Student: The target is the lipoyl-binding domain-containing protein from Streptococcus.

Target sequence: MKTYEVNVNGDIYIVSLRELDAAEASAPLKQTAAPTPAPAAADSSDGYAIQAPMAGKILQIHKAVGDTVKAGDMLFTLEAMKMETPIQAPRDGVVAAIAVSANQTVNTDDLLMTI

Starting binder: SYFPMSEEAFRFLVRVLERLMRRRRMSVGGLERLLERMIDKYDLAERYPGFARMLIRVHMYLWYKYQ

This is the structural model for those sequences.
């Protein structure tokens, strides 16, 4: 599981073989890097902006304006990198606006919703 | 339970990908493109979907972290 190959943009690829990066750092420890959701991007009207974490296509929108959300609730299903990925609420809130529609293509950092 | 081992794998991959980003002077956007190419090149979504999902999950975490 922990072994993988990486291609490098710009043609300086390191290694596609059995990367020793698996042993490089040593044991995974109980390090918490619990990410706090990033601060809102600027263009939300009066709430926390939910942005696309990667480019893809919105397959489904699971919330409507006015819905209460809790951290962890599924907001969107995004098709990206040939996989369906849930986009979950990073915090509690109430949906103030939805800036995208089902089947819409989005780019990284595009506004999806405000809560 | 299996949950702690999944968290260990996640944290390990975070460290590996962060180190790669530093060594290659790569932004999170660069990592996104790299992962997309790798998942496509090696057909990871079909052959190793759990690993592919973990890679995407790590990317999303790093995207949040480096906002």

Tutor: Every structure and outcome here is computed, not measured in an assay.

Student: In the first trial, is D40E+I56M predicted to strengthen or weaken binding?

Tutor: Predicted to weaken it greatly. The binder's D40 forms a salt bridge with target K82, whereas the longer E40 only grazes target M81 in a different pose. M56 keeps I56's contacts with the target methionines M54, M81 and M83. The lost bridge is a plausible cause, though neither substitution is tested alone.

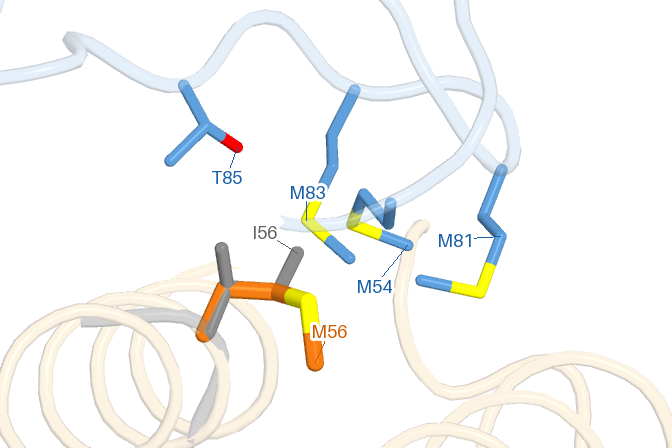
I56M near target M54, M81, M83 and T85, with the old binder laid onto the new pose, the old side chain gray, the new one orange and target residues blue. These views use one predicted model apiece and draw its polar contacts as dashes; some don't hold up in repeat predictions, and the text doesn't count them.

Student: Were the binder to carry R24V+F51V, how would it fare?

Tutor: Likely on par with the current lead, still the starting design. The pose shifts, but neither position, in helix 1 and helix 3 respectively, holds a steady target contact before or after.

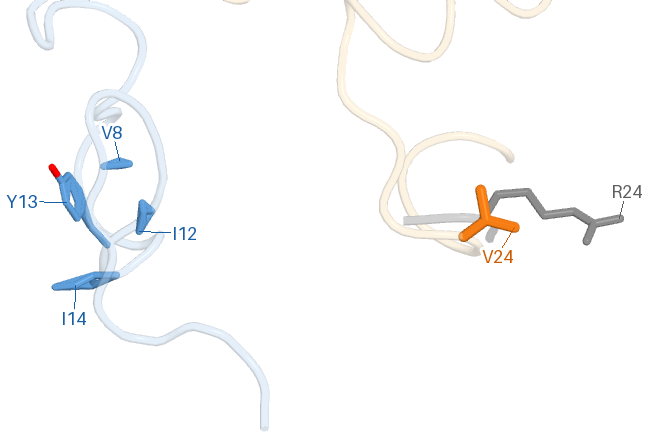
R24V with target V8, I12, Y13 and I14.

Student: Is predicted binding impaired by L13M+R23H?

Tutor: No, it's preserved. Both sit in helix 1 without lasting contact with the target, which probably explains the tolerance. The lead stays.

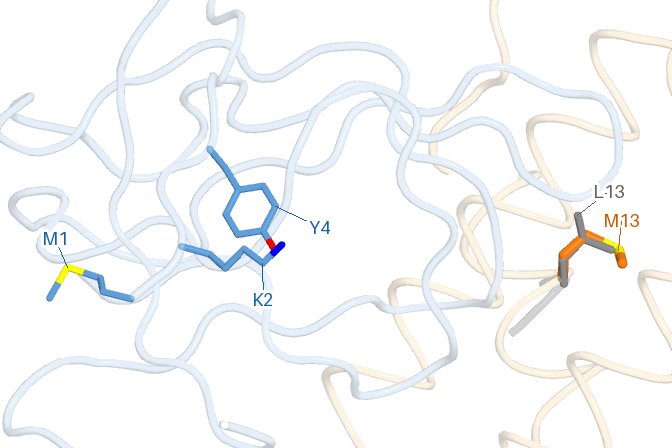
L13M with target M1, K2 and Y4.

Student: Does A45E+Y61I strengthen or weaken predicted binding?

Tutor: It weakens it sharply, and the variant cannot be placed reliably on the target. The binder's loop residue A45 rests against target K82 and M83, where a larger, charged glutamate may not fit. Y61 has no steady target contact, but replacing it could disturb helix 3, so the cause remains open.

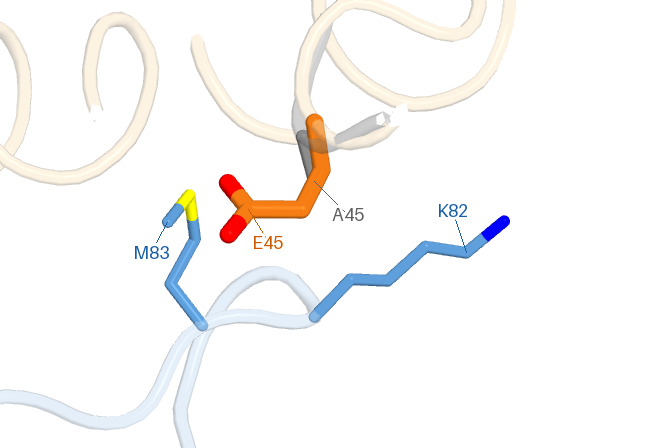
A45E near target K82 and M83, with the variant laid onto the earlier design's pose.

Student: How would L13A+D40E fare against the current lead?

Tutor: Likely far worse. Position 13 stays off the interface, and E40 again loses the bridge to target K82. The binder's W63 and Y64 gain contacts, but L35, A45 and M60 lose theirs with target M81, K82 and T85, respectively. Both D40E variants fall steeply, suggesting that this bridge needs aspartate's shorter reach as well as its charge.

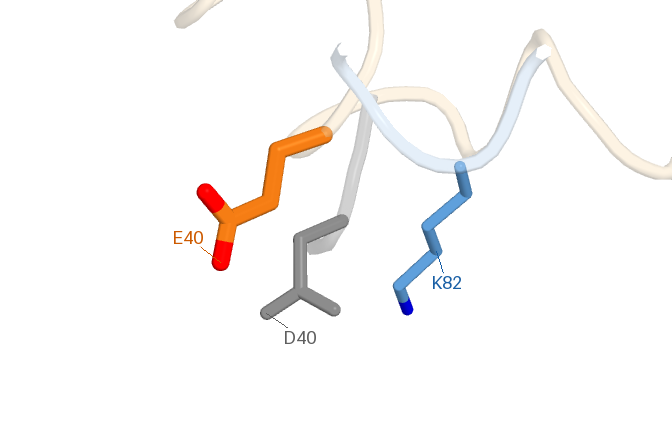
D40E with target K82.

Student: Does R33L+E36G impair predicted binding?

Tutor: Yes, it does. Position 33 has no steady target contact either way, but E36 in helix 2 lies against target M81, which glycine hardly reaches. Losing that side chain may uncover the methionine, and glycine also tends to destabilize helices.

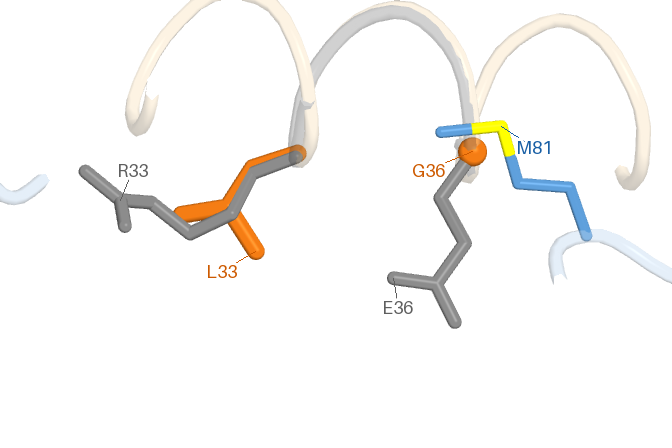
E36G and R33L near target M81, with the old binder laid onto the new pose.

Student: Is R15M+E36L expected to strengthen or weaken binding?

Tutor: To weaken it severely, with no dependable pose to inspect. R15 has no steady target contact in the lead. Leucine might seem a natural partner for target M81, yet both variants that replace E36 lose ground. Glutamate's shape or polar tip may matter, though each variant carries another substitution.

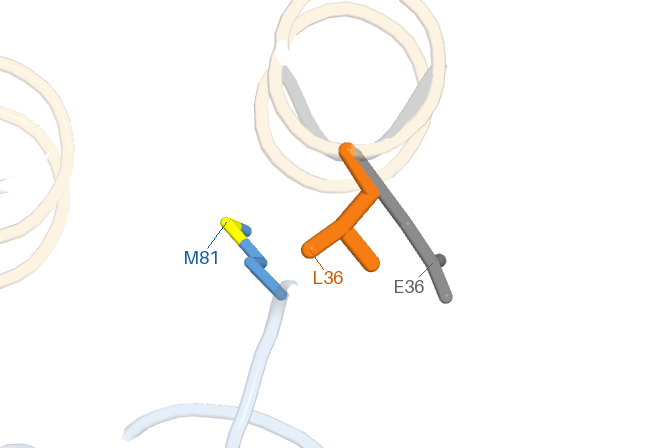
E36L near target M81, with the variant laid onto the earlier design's pose.

Student: How would a binder with E8K+L20A compare?

Tutor: Likely level with the current lead, which stays, although the pose is different. Neither helix 1 position engages the target steadily, so the charge reversal and the smaller side chain seem to cost little.

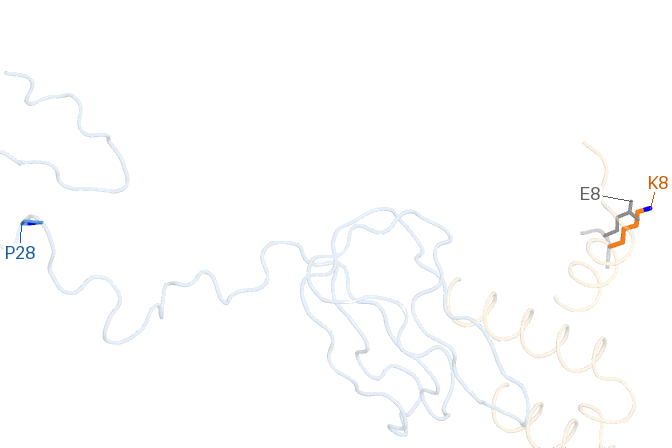
E8K with target P28.

Student: Is predicted binding impaired by F12R+W63Y?

Tutor: Not at all; it's enhanced, and this becomes the current lead. Position 12 remains off the interface. In helix 3, Y63 keeps tryptophan's packing on target Q51, A52 and P53 and its hydrogen bond to D109, and adds one to the backbone of target A52. The binder's Y64 now bonds to the Q51 backbone and meets P53 and P90, while A45 loses touch with target K82. The smaller ring may let this end of the helix settle closer, though F12R could also contribute.

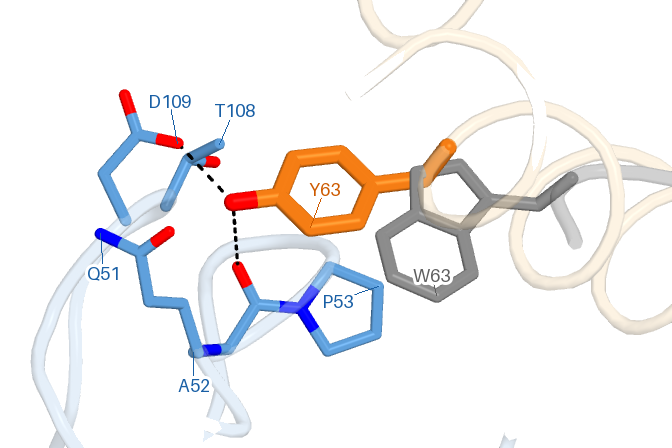
W63Y with target Q51, A52, P53, T108 and D109.

Student: On that new lead, does E32F+L34M strengthen or weaken binding?

Tutor: Neither; predicted binding stays about the same, so it is not kept. E32 in helix 2 touches target M54 and hydrogen-bonds to T108 and the A55 backbone. F32 gives up those bonds and lies against M54 and M81, so hydrophobic contact may compensate. Position 34 stays clear of the target. The binder's A52 gains a contact, while its R53, H59 and M60 lose some.

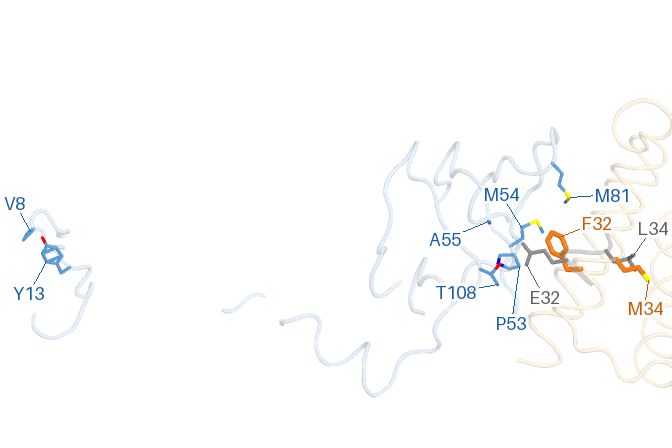
E32F and L34M with target M54, A55, M81, T108 and nearby residues.

Student: Were the binder to carry L35T+Y42M, how would it do?

Tutor: Likely much worse than the current lead. T35 actually packs against target M81, which L35 only brushes in this lead, and position 42 has no steady contact either way. The contacts don't explain the drop. Perhaps the substitutions unsettle helix 2.

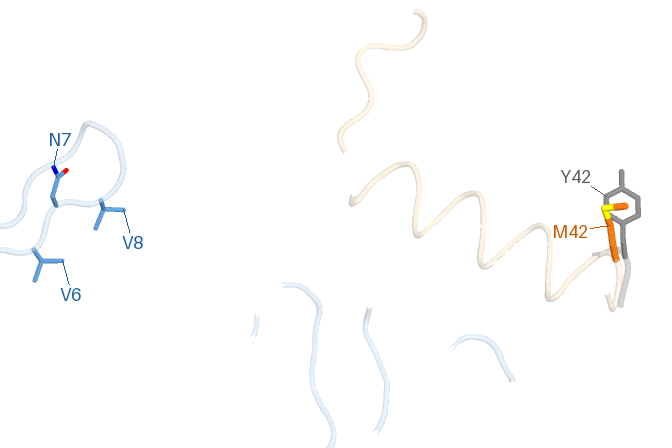
Y42M with target V6, N7 and V8.

Student: Does L34I+I39T impair binding in the prediction?

Tutor: Yes, it's impaired. Position 34 remains away from the target, and T39 touches target M81 just as I39 does. Threonine is smaller and more polar, so it may be a poorer partner for methionine even though the contact survives.

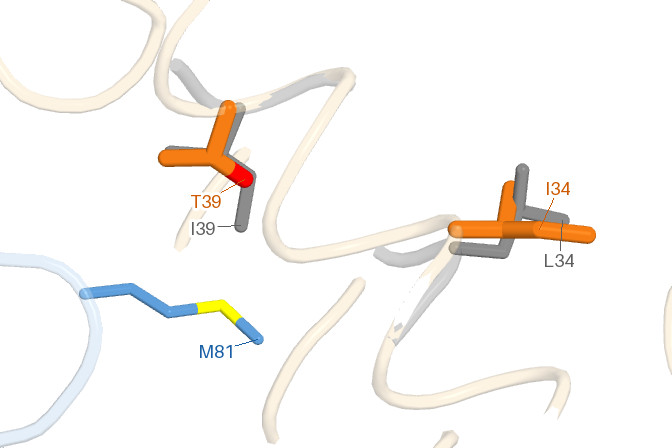
L34I and I39T near target M81, with the old binder laid onto the new pose.

Student: Is S6T+R57K predicted to strengthen or weaken binding?

Tutor: Predicted to strengthen it, and both substitutions join F12R+W63Y in the current lead. Loop position 6 has no steady target contact, and K57 in helix 3 only skims target T85, as R57 does. The pose shifts, but these contacts don't account for the gain.

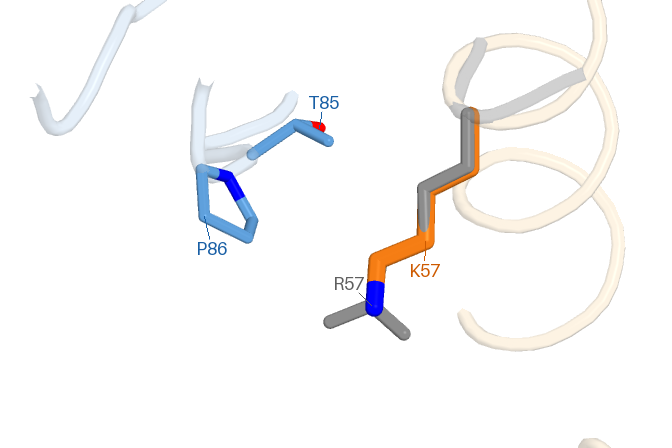
R57K near target T85 and P86, with the old binder laid onto the new pose.

Student: How would E32Y+R37I fare against that lead?

Tutor: Likely worse. Like phenylalanine, Y32 trades the hydrogen bonds to target A55 and T108 for packing on M54 and M81, while position 37 stays out of contact. This time the bridge from binder D40 to target K82 also goes, as do the contacts of L35 with M81 and R53 with M83. Since the E32F variant holds level, an aromatic ring alone is an unlikely explanation. The hydroxyl, R37I or the changed lead could matter.

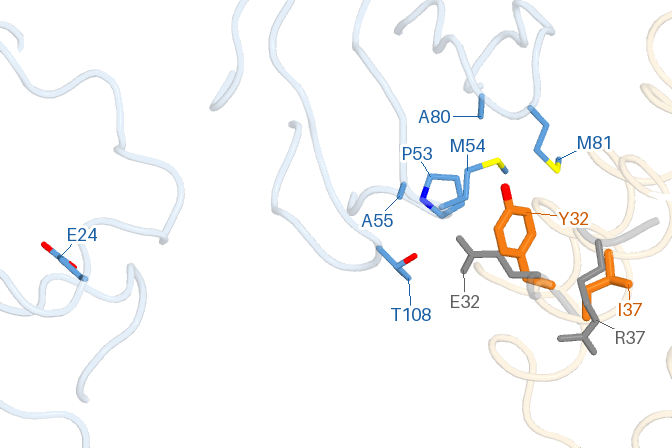
E32Y and R37I with target M54, A55, M81, T108 and nearby residues.

Student: Is predicted binding impaired by L44R+Y63W?

Tutor: Yes, badly, and no trustworthy pose emerges. In the lead, the binder's loop residue L44 lies against target Y4, and Y63 bonds to target D109 and the A52 backbone. The starting design docks with tryptophan at 63, which casts suspicion on placing a charged arginine at 44.

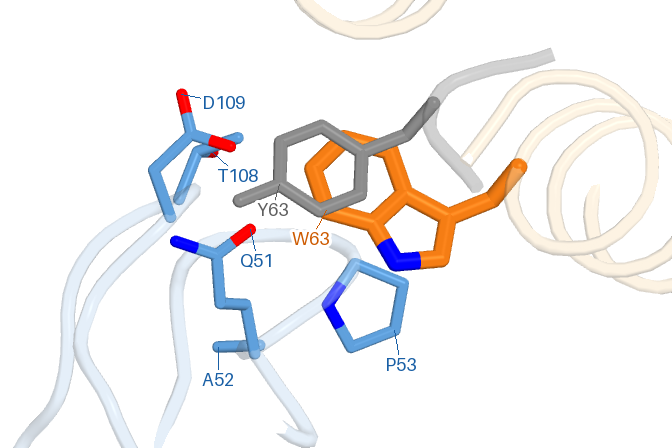
Y63W with target Q51, A52, P53, T108 and D109.

Student: Does L44R+Y63F strengthen or weaken predicted binding?

Tutor: It weakens it greatly. F63 keeps the ring packing on target Q51, A52 and P53, but lacks a hydroxyl and makes neither hydrogen bond. R44 leaves target Y4, which the binder's Y48 now touches. Binder A45 and R53 lose target M83, and M60 loses M54. With L44R in both of these trials, the hydroxyl's own worth is uncertain.

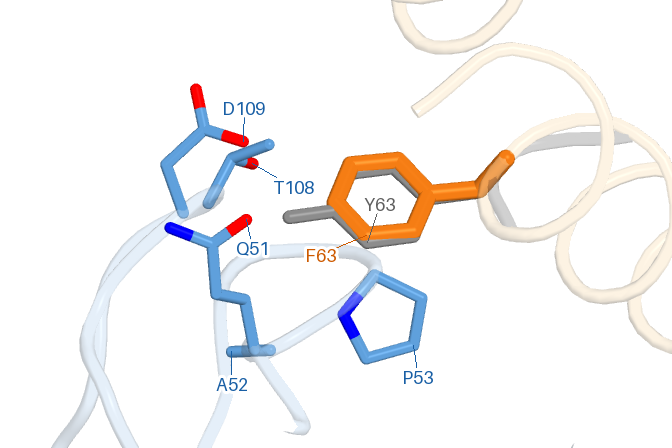
Y63F near target Q51, A52, P53, T108 and D109, with the old binder laid onto the new pose.

Student: How would the binder fare with T6Q+Y63N?

Tutor: Likely far worse than the current lead, with no reliable placement on the target. T6 has no steady contact, making position 63 the likelier cause. Asparagine can form hydrogen bonds, but probably lacks the reach and flat surface needed to cover target Q51 through P53.

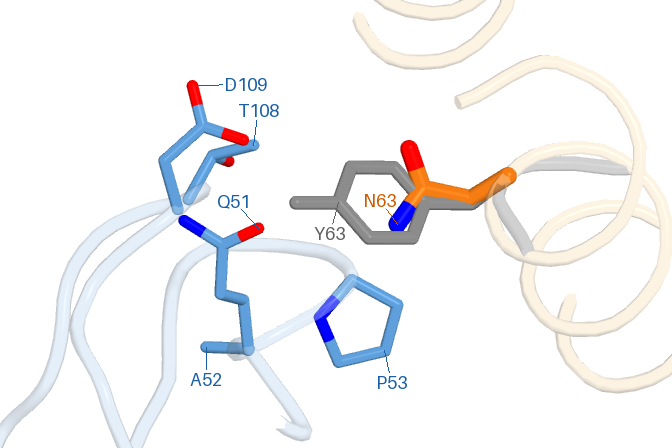
Y63N near target Q51, A52, P53, T108 and D109, with the variant laid onto the earlier design's pose.

Student: Does I39M+I56V impair predicted binding?

Tutor: Yes, it's impaired. M39 still meets target M81. In the lead, I56 spans target M54, M81, M83 and T85, whereas the shorter valine keeps only M54 and T85. The binder also loses D40's bridge to K82 and A45's contact with M83. Underfilling the methionine patch is a reasonable explanation, though I39M may share in it.

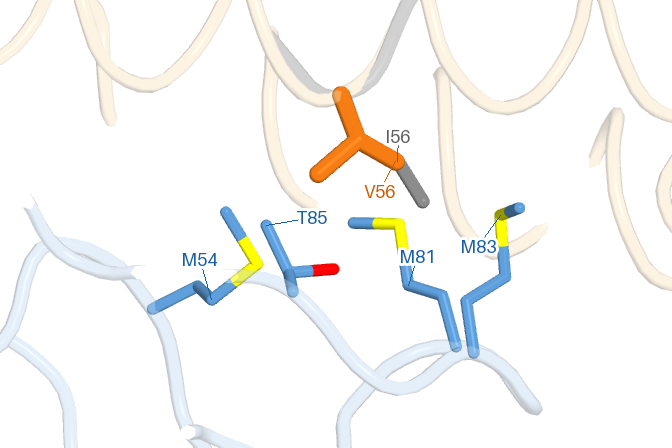
I56V near target M54, M81, M83 and T85, with the old binder laid onto the new pose.

Student: Which design comes out best overall?

Tutor: The one carrying S6T+F12R+R57K+W63Y. It is predicted to bind better than the starting design, with a confidently modelled interface.

Its sequence: SYFPMTEEAFRRLVRVLERLMRRRRMSVGGLERLLERMIDKYDLAERYPGFARMLIKVHMYLYYKYQ

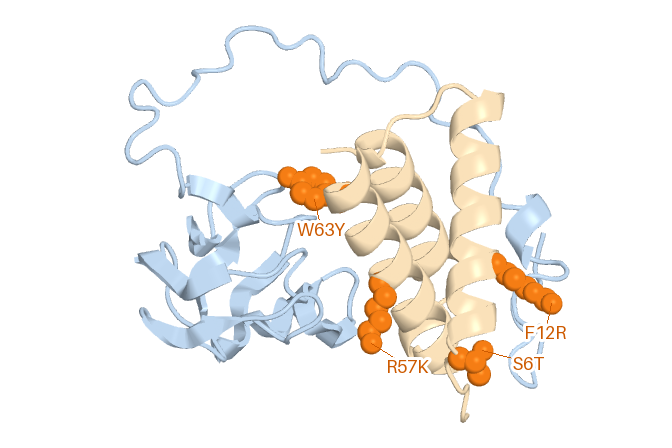
The whole final complex, with the target pale blue, the binder pale orange and side chains that differ from the start as orange spheres.

Student: What does this target want from a binder?

Tutor: The predictions favor close hydrophobic cover of target M54, M81 and M83 by binder helices 2 and 3. Isoleucine at 56 sits at the center, with L35, I39 and the stem of E36 against M81, and M60 across target P53, M54, T85 and I87. In the binder's loop, they favor a small alanine at 45 beside target K82 and M83, and leucine at 44 against target Y4.

Polar contacts border that patch. Aspartate at 40 pairs with target K82, and H59 bonds to the P53 backbone. E32 bonds to target A55 and T108, though phenylalanine appears tolerable there. At 63, the predictions favor tyrosine, which combines ring packing with hydrogen bonds to target A52 and D109, while the neighboring Y64 reaches the Q51 backbone.

They argue against lengthening D40, replacing E36, I39 or I56, putting charge at 44 or 45, making 35 polar, or removing the ring at 63. Several helix 1 positions away from the target look more forgiving. Because all substitutions come in pairs, each single-position preference remains an inference.